# An antibody Fv against ribosomal protein bS6

The target is bacterial small ribosomal subunit protein bS6.

Target sequence: MRYYETMMILKSSLDHEGTEGVITNFKGLIQKLGGKVIDEERWGRRKLAYPIKHQESGIYAILYFTGEGDLVKELDRVMKITDEVTRYRIVKRDDLLKKSLMRGE

Starting Fv: VH: EVKLVESGGGLVQPGGSLRLACATSGFTSKIYYTSWVRQPPGKALEWLGFILTIENISTTEYSASVKGRFTISRDNSQSSLYLQMNTLRAEDSATYYCARSGGAASRYFSYWGQGTLVTVSA VL: DIVMTQSPSSLAVSAGEKVTMNCKSSQSLLDSDYDMDALAWYQQKPGQSPKLLIYWASMQYSGVPDRFTGSGSGTDFALTISSVQAEDLAVYYCKQSYSGVTFGGGTKLEIK

Modelled complex:
């Protein structure tokens, strides 16, 4: 089991309900694939340094989760084909869990 | 209503020890960094170390300047952070701040306390 | 260890003027996992604790006035204040968090 972070830039045309819906769907996907959502950050709507897919701004959201490598492969595939996701990164965060002092639980 | 308050500063002799506390309240994140940063009077900020907290599990890292002399610890039950300073020297005289990230995605300090003064004098 | 060098060490300008101050790192701060630079800017007014202005080199923190902008990449970064106001009197610090944490020496801004 490993720690992951995904940083998403969502389509700036999304309203609050649309934004929450997208994030909830990805949380649900992570759980369906046997993962656990640990935490999240919201940076809100931000101007991009340059346009991405004709978007000059985007909505930043970050999810922190645990899971297996197969989860990340499927999450990556789904995010890639999701129109509401303008850009994303999935980052392995081994530094978030440098060898737990409490082994096995 | 997010708040950090440092305490425990004071006057101490060289070679002595001092324990600083950072009381935190109003935070909801589960994965975050908390750092100790000091500033000698009229001088630049110096990072001393952090504690990365993941739910109830924590790991620490230290700057070379204080590694082996300073220890960062956390009380899981009280939302408090500590800096144990041993073998203090005159050059450790500074205002000591605790500073906390809003999360783990950026290693930046969104929240700062008001600082506590430590004076190491013979 | 990454060394952070700020320039100038101090400057004085009139209210309303544009100010640019620079920060240079001894190594690239580009984090390839995020495709962003691990560089932040802090403001410290006299007698106060530091406050975050800019993170990830160019992202403005919540509540920071629009006149503050961060730019640059790799090893060369800048903080720009588009129209300086009296309350901007402070020391400005850059900070890297790519490998460990290191603050720059600061740039003191005074208003004539």
């Amino acid at each position: 089991m490993r720690y992951y972070e995904t940083m998403m830039i969502l389509k700036s045309s999304l309203d609050h309900e649309g934004t929450e819906g997208v994030i909830t769907n990805f949380k649900g996907l992570i759980q369906k694939l046997g993962g656990k959502v640990i935490d999240e950050e919201r940076w809100g709507r931000r101007k991009l340094a340059y346009p991405i897919k004709h978007q000059e701004s985007g909505i930043y959201a970050i999810l922190y989760f645990t899971g297996e490598g197969d989860l990340v492969k499927e999450l990556d595939r789904v995010m890639k084909i999701t129109d509401e996701v303008t850009r994303y990164r999935i980052v392995k965060r081994d530094d978030l869990l440098k060898k737990s002092l409490m082994r096995g639980e | 209503e997010v708040k950090l308050v440092e305490s425990g500063g004071g006057l101490v002799q060289p070679g002595g020890s001092l324990r600083l506390a950072c009381a935190t309240s109003g935070f909801t994140s589960k994965i975050y960094y908390t750092s100790w940063v000091r500033q000698p009077p009229g001088k630049a900020l110096e990072w001393l170390g952090f504690i990365l907290t993941i739910e109830n599990i924590s790991t620490t890292e230290y700057s070379a300047s204080v590694k082996g002399r300073f220890t960062i610890s956390r009380d899981n039950s009280q939302s408090s952070l500590y800096l144990q300073m041993n073998t203090l020297r005159a050059e450790d005289s500074a205002t000591y701040y605790c500073a906390r990230s809003g999360g783990a995605a950026s290693r930046y300090f969104s929240y700062w306390g008001q600082g506590t003064l430590v004076t190491v004098s013979a | 260890d990454i060394v952070m060098t700020q320039s100038p060490s101090s400057l004085a300008v009139s209210a309303g003027e544009k100010v640019t101050m620079n920060c240079k790192s001894s190594q690239s701060l580009l984090d390839s996992d995020y495709d962003m630079d691990a560089l932040a800017w802090y403001q410290q007014k006299p007698g106060q604790s530091p406050k975050l202005l800019i993170y990830w080199a160019s992202m403005q923190y919540s509540g920071v006035p629009d006149r503050f902008t961060g730019s640059g990449s790799g090893t060369d970064f800048a903080l720009t204040i588009s129209s300086v106001q009296a309350e901007d009197l402070a020391v400005y610090y850059c900070k890297q968090s790519y490998s460990g944490v290191t603050f720059g020496g600061g740039t003191k801004l005074e208003i004539k």

All structures and outcomes here are computed rather than measured, with each effect judged by comparing how predicted interfaces score.

## The edges of the interface

The first mutant is L:Y55L (H: and L: mark the antibody's heavy and light chains, each numbered sequentially; target residues have no prefix). This framework tyrosine rests against W43 and hydrogen-bonds to R46. The mutant ranks about level with the parent sequence, the best design so far, which stays in place. Leucine keeps the W43 contact but cannot make the hydrogen bond. The pose shifts, bringing L:M59 against R46 and breaking the salt bridges from H:E55 to K36 and L:D35 to R87, so the tie may conceal offsetting changes.

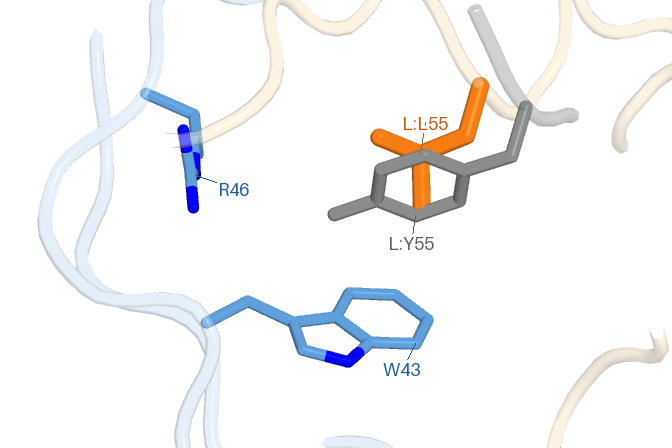
L:Y55L beside W43 and R46, with the old side chain in gray, the new one in orange and target residues in blue. Here and below, any dashes link polar atoms that lie close in one sampled model; the discussion ignores those that don't recur across predictions.

H:S29T alters a CDR-H1 serine that only grazes D39. The score does not separate it from the parent sequence, and it is set aside. Threonine is just as peripheral, so its extra methyl probably has little to engage.

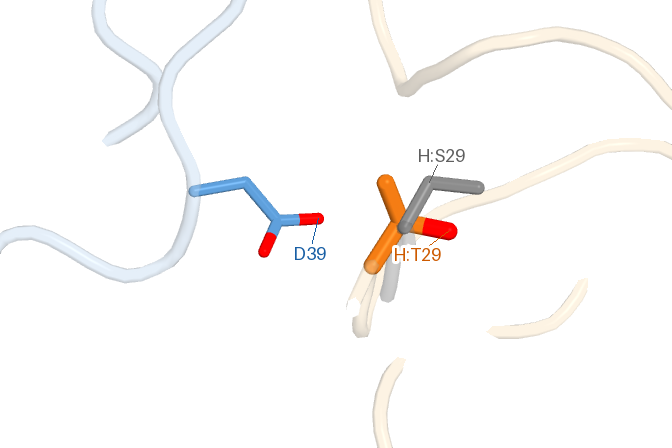
H:S29T with target residue D39.

H:Y108D/L:Y61W replaces a CDR-H3 tyrosine that brushes W43 and a CDR-L2 tyrosine with no stable contact. Predicted binding is essentially unchanged, and neither substitution is kept. Neither new side chain settles on the target, suggesting that little depends on these tyrosines in this pose.

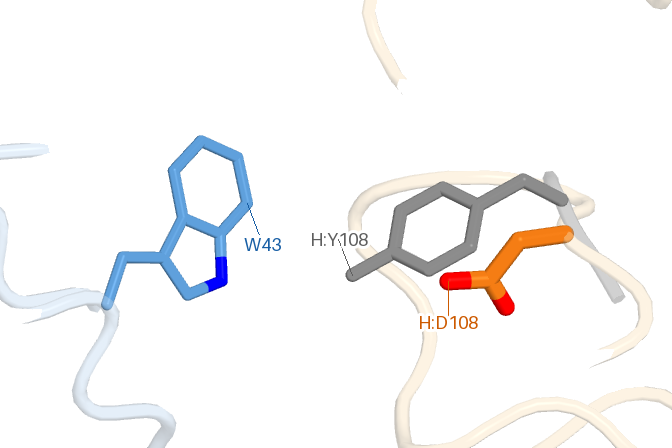
H:Y108D with target residue W43.

H:Y108F/L:Y34L pairs the same heavy-chain position with a CDR-L1 tyrosine that lies against E5 and hydrogen-bonds to it. This mutant underperforms in silico and is dropped. H:F108 makes no lasting contact, while L:L34 touches V91 in place of E5. Since position 108 has just tolerated a more drastic change, losing the tyrosine's hold on E5 is the likelier cause.

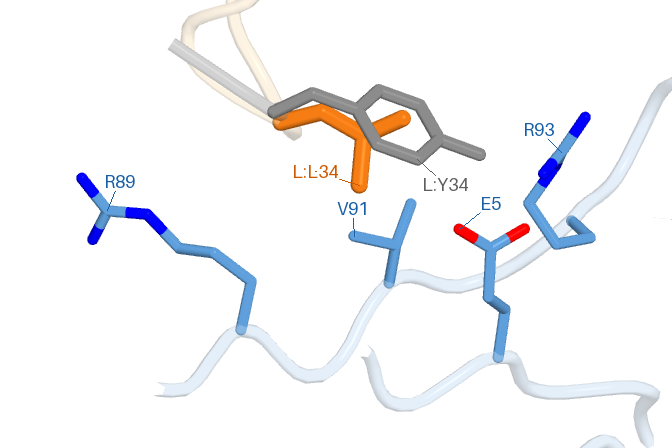
L:Y34L among E5, R89, V91 and R93.

## The heavy-chain loops and the sheet

In H:Y33W/H:S106R, the original tyrosine hydrogen-bonds to R93, and the serine lies at the fringe of W43. The pair is predicted to diminish binding and is discarded. H:R106 does reach W43, but H:W33 only skims R93 and D95. Tryptophan lacks the hydroxyl that can accept a hydrogen bond from arginine, a plausible cost, although either substitution could be responsible.

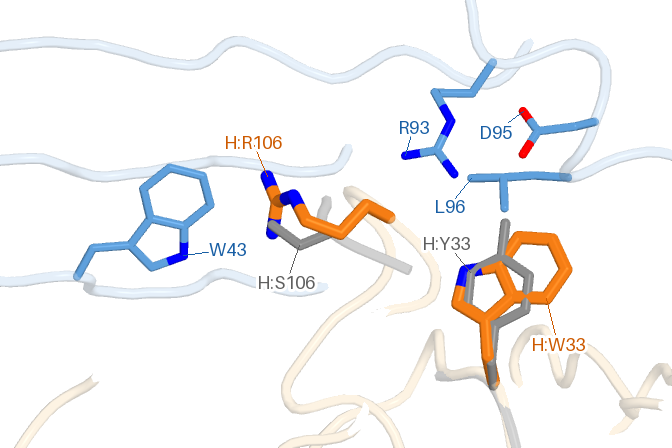
H:Y33W/H:S106R with W43, R93, D95 and L96.

H:I57S/H:G102N changes an isoleucine that has no consistent contact and a glycine that hardly reaches E41. The result is a tie by the score, so the parent sequence stands. H:S57 stays clear, H:N102 leans on E41, and H:S106 gains a hydrogen bond to that glutamate. Such polar contacts may only repay the cost of displacing water.

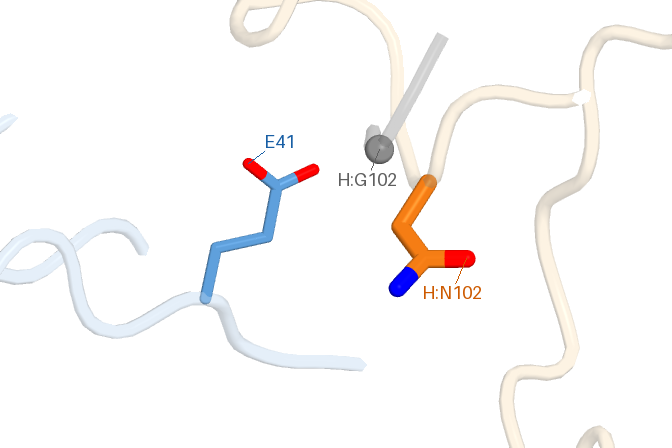
H:G102N with target residue E41.

Next comes H:G103P/L:D31Y. The CDR-H3 glycine makes glancing contact with E41 and Y64, and the CDR-L1 aspartate has no steady partner. The mutant outperforms the parent sequence in silico, and both substitutions are carried forward. Proline sits against E41 and Y64 on the target's sheet, and its backbone hydrogen-bonds to R93, while H:I31 and H:A104 give up their packing against Y64. The ring may both fill space and stiffen a flexible loop. L:Y31 finds no firm contact, which points toward proline, though the two are not tested separately.

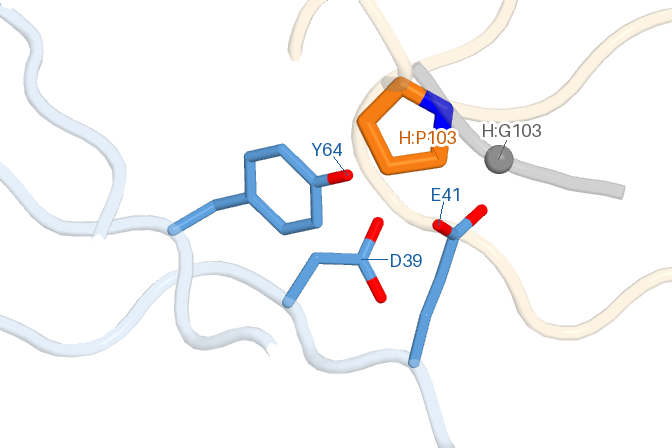
H:G103P beside D39, E41 and Y64.

H:I54V/H:A105S trims a CDR-H2 isoleucine lying against Y3 and L96 and adds a hydroxyl to an alanine just within reach of R93. It is predicted neither to stabilize nor to destabilize the complex, and is not adopted. Valine keeps both partners, so the extra carbon seems dispensable, and serine remains marginal. Losing a hydrogen bond from H:Y33 to D95 and the contact of L:M36 with M7 has no evident net cost.

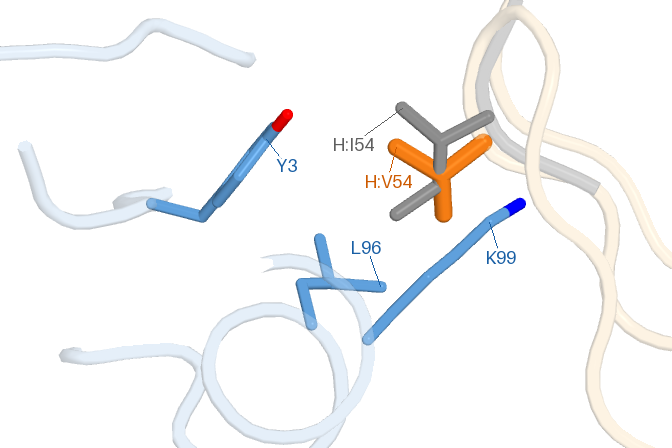
H:I54V with Y3, L96 and K99.

H:P103R/L:D35S removes the proline from E41, Y64 and R93, along with an aspartate now only loosely near R89. It ranks far worse and is rejected. In a shifted pose, H:R103 forms a salt bridge with D39 and still touches E41, but the Y64 contact and the bond to R93 are gone. L:S35 hydrogen-bonds to R87. The new salt bridge evidently does not compensate, and both a looser loop and the lost negative charge near the target's arginines may contribute.

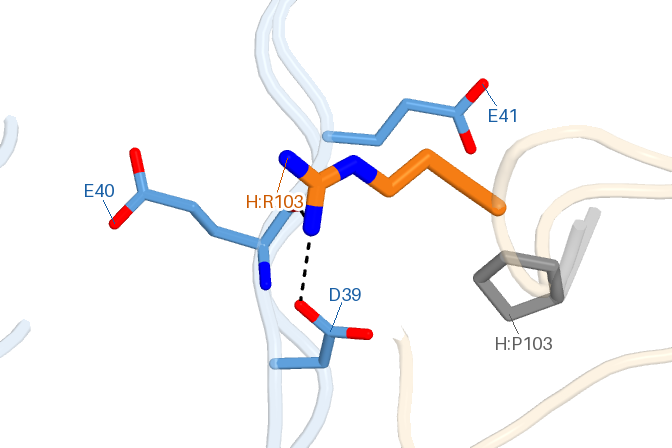
H:P103R with D39, E40 and E41, the old binder laid onto the new pose.

## The light chain and CDR-H3 across the sheet

H:A104M/L:Y34K replaces an alanine in faint contact with E41, Y64 and R93, and the tyrosine that hydrogen-bonds to E5 and now also covers V91. The mutant is far inferior by the score and goes no further. No reliable pose emerges, so its contacts cannot be read. Lysine might seem a match for E5, but it removes the ring and brings positive charge near R89 and R93. Methionine may also crowd the loop.

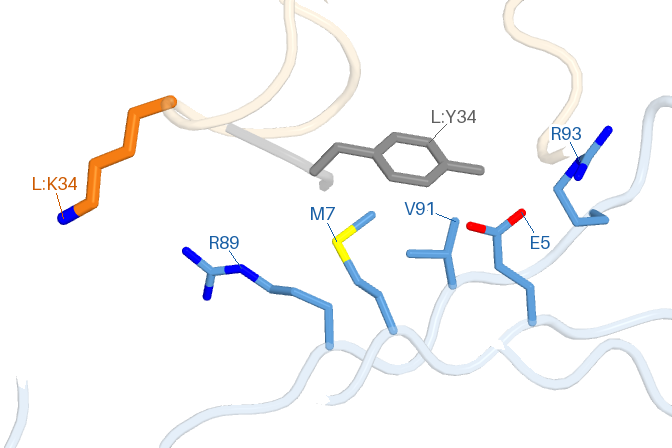
L:Y34K with E5, M7, R89, V91 and R93, the mutant laid onto the earlier design's pose.

L:M59F is a single substitution in CDR-L2, where methionine lies against R46 and Y60. It is predicted to boost binding and becomes the parent sequence. Phenylalanine keeps both contacts and adds W43. Nearby, L:M36 moves from M7 to W43, and L:Y34 picks up R89. A flat, rigid ring probably suits this patch of two aromatics and an arginine better than a flexible chain, and here the gain belongs to one substitution.

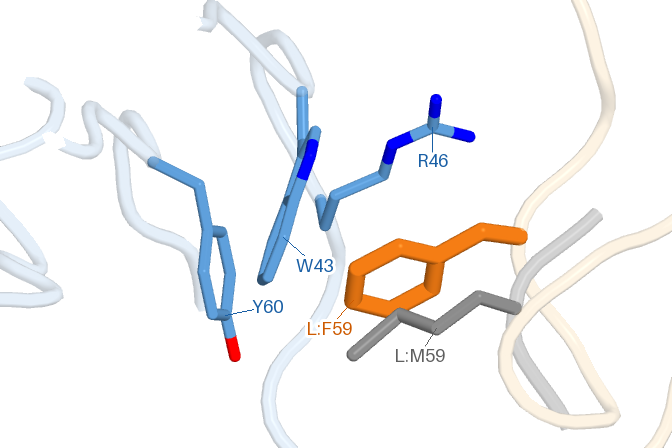
L:M59F among W43, R46 and Y60.

H:P103M/L:W56L exchanges the proline that contacts E41, Y64 and R93, together with a CDR-L2 tryptophan resting on W43. The mutant underperforms by a wide margin in silico and is abandoned. H:M103 reaches Y64 and L96 and makes backbone hydrogen bonds to E41 and Y64, but none to R93. L:L56 still meets W43, while L:M36 returns to M7. With contacts still plentiful, the loss may reflect reduced loop rigidity, the smaller surface offered to W43, or both.

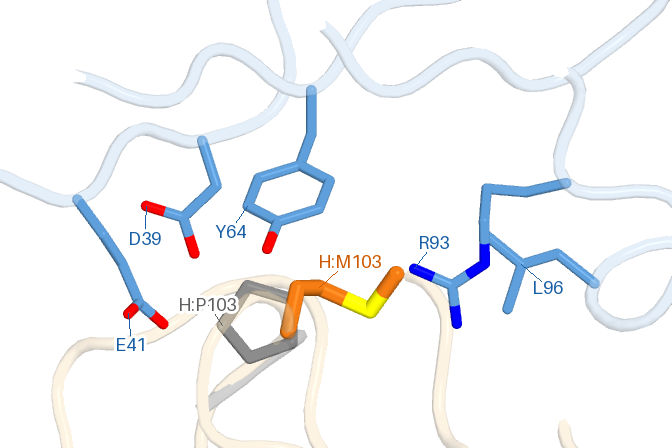
H:P103M with D39, E41, Y64, R93 and L96.

L:Y31F/L:F59I alters a tyrosine at the margin of V91 and the phenylalanine set among W43, R46 and Y60. A large drop in binding is predicted, so both aromatics stay as they were. L:F31 has no persistent contact, and L:I59 touches the same residues as before. However, L:M36 leaves W43, and the hydrogen bonds from L:Y55 to R46 and from the L:D33 backbone to R89 disappear. Branched isoleucine may fit less well than a flat ring, though the missing hydroxyl at position 31 could also matter.

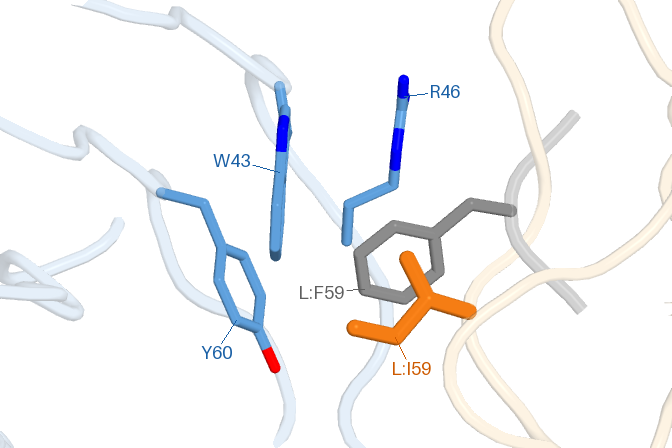
L:F59I among W43, R46 and Y60.

H:P103I/H:A104M changes neighbors in CDR-H3: the proline engaging E41, Y64 and R93, and an alanine whose backbone now hydrogen-bonds to Y64. It ranks worse and is not retained. Isoleucine lies against D39, E41 and Y64, while methionine reaches E5 and W43, with backbone bonds to E41 and Y64. Yet the bond from position 103 to R93 is again missing, and H:I31 and H:Y33 lose hold of L96 and D95. The larger side chains may reseat the heavy chain less favorably.

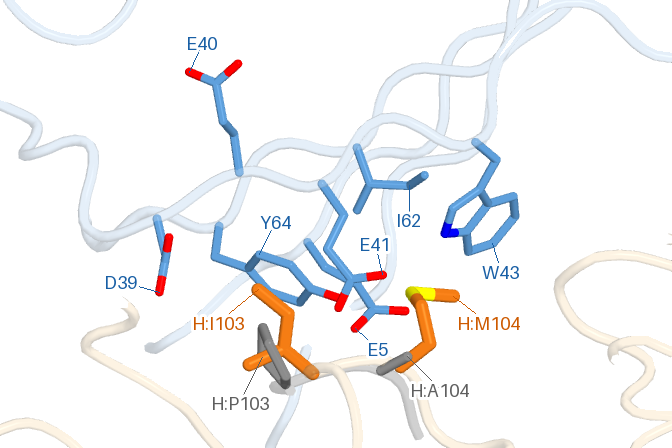
H:P103I/H:A104M with E5, D39, E40, E41, W43, I62 and Y64.

## Around Y3, W43 and V91

H:I54V/H:Y108W revisits the isoleucine against Y3 and L96, along with a tyrosine that by now hydrogen-bonds to W43. This mutant is superior by the score, and both substitutions join the parent sequence. Valine keeps the same partners, and H:W108 packs against W43. H:E55 also gains a hydrogen bond to Y3, and L:Y55 gains one to the W43 backbone. Valine was earlier part of a neutral pair, so the broad indole is the likelier contributor, though that comparison involves a different background.

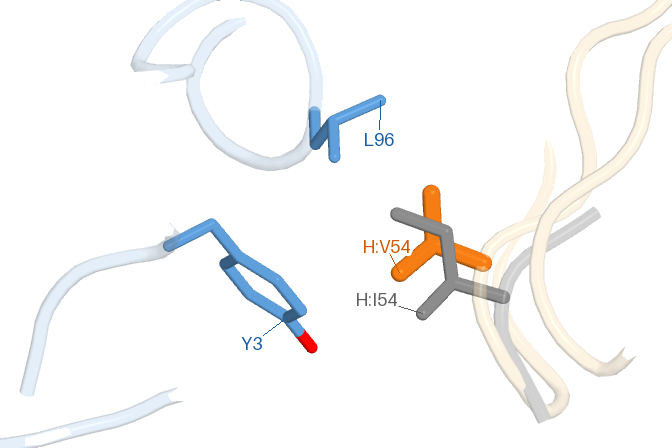
H:I54V with Y3 and L96.

H:A104M/L:F59K replaces the alanine, now loosely bordering E41, W43, Y64 and R93, and the phenylalanine on W43, R46 and Y60. It is predicted to destabilize the complex severely and is discarded. The model finds no dependable pose, leaving no contacts to explain the result. Lysine would trade a ring for a positive charge beside R46, but methionine at 104 has also appeared only in unfavorable mutants, so the blame cannot be divided.

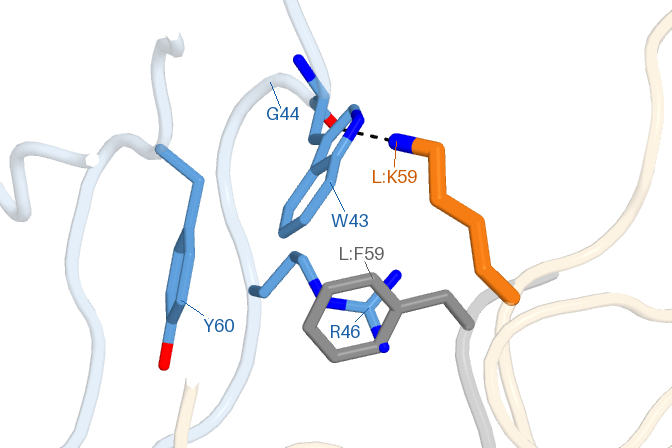
L:F59K with W43, G44, R46 and Y60.

L:Y31M/L:D33L changes the tyrosine that grazes V91 and an aspartate that touches V91 and hydrogen-bonds to R89 through its backbone. It performs on a par with the parent sequence in silico and is not taken up. L:M31 makes no regular contact, and L:L33 keeps V91 without the bond to R89. L:Y34 and L:Y55 also lose some contacts. Leucine's nonpolar match to V91 may offset these losses, and tyrosine at 31 appears replaceable.

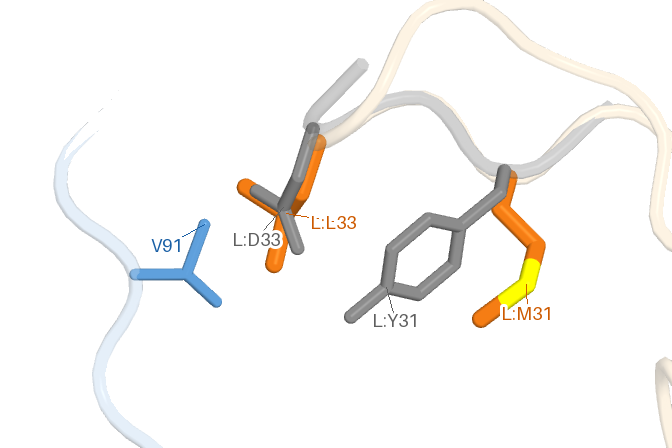
L:Y31M/L:D33L with target residue V91.

## What bS6 wants from a binder

The best design overall carries H:I54V/H:G103P/H:Y108W/L:D31Y/L:M59F. It ranks far better than the starting Fv, and its interface is predicted with confidence.

Final Fv: VH: EVKLVESGGGLVQPGGSLRLACATSGFTSKIYYTSWVRQPPGKALEWLGFILTVENISTTEYSASVKGRFTISRDNSQSSLYLQMNTLRAEDSATYYCARSGPAASRWFSYWGQGTLVTVSA VL: DIVMTQSPSSLAVSAGEKVTMNCKSSQSLLYSDYDMDALAWYQQKPGQSPKLLIYWASFQYSGVPDRFTGSGSGTDFALTISSVQAEDLAVYYCKQSYSGVTFGGGTKLEIK

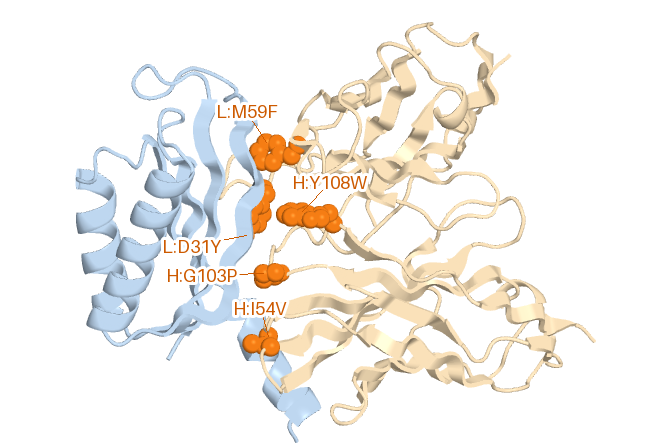
The final complex, with the target in pale blue, the binder in pale orange and side chains that differ from the start as orange spheres.

The predictions favor broad aromatic cover of W43, R46 and Y60. Phenylalanine at L:59 has the clearest support, with tryptophans at L:56 and H:108 also meeting W43. Over E41 and Y64, they favor proline at H:103, its backbone bonded to R93, followed by a small alanine. Tyrosines at L:34 and H:33 supply hydrogen bonds to E5 and R93, and every mutant replacing either ranks lower, though always with a second substitution.

Around this core, the modelled complex places aliphatic H:I31, H:L52 and H:V54 against helical L96, and pairs acidic H:E55 and L:D35 with K36 and R87. Those last contacts can lapse without a net penalty, and H:29, H:57, L:31 and L:61 appear tolerant.

The predictions argue against lysine at L:34 or L:59 near the target's arginines, aliphatic replacements for the rings at L:34, L:56 and L:59, and bulkier residues at H:103 and H:104. These cautions all come from paired substitutions, and several of those mutants make new contacts yet rank worse, so shape and loop conformation seem to matter more than simply touching more of bS6.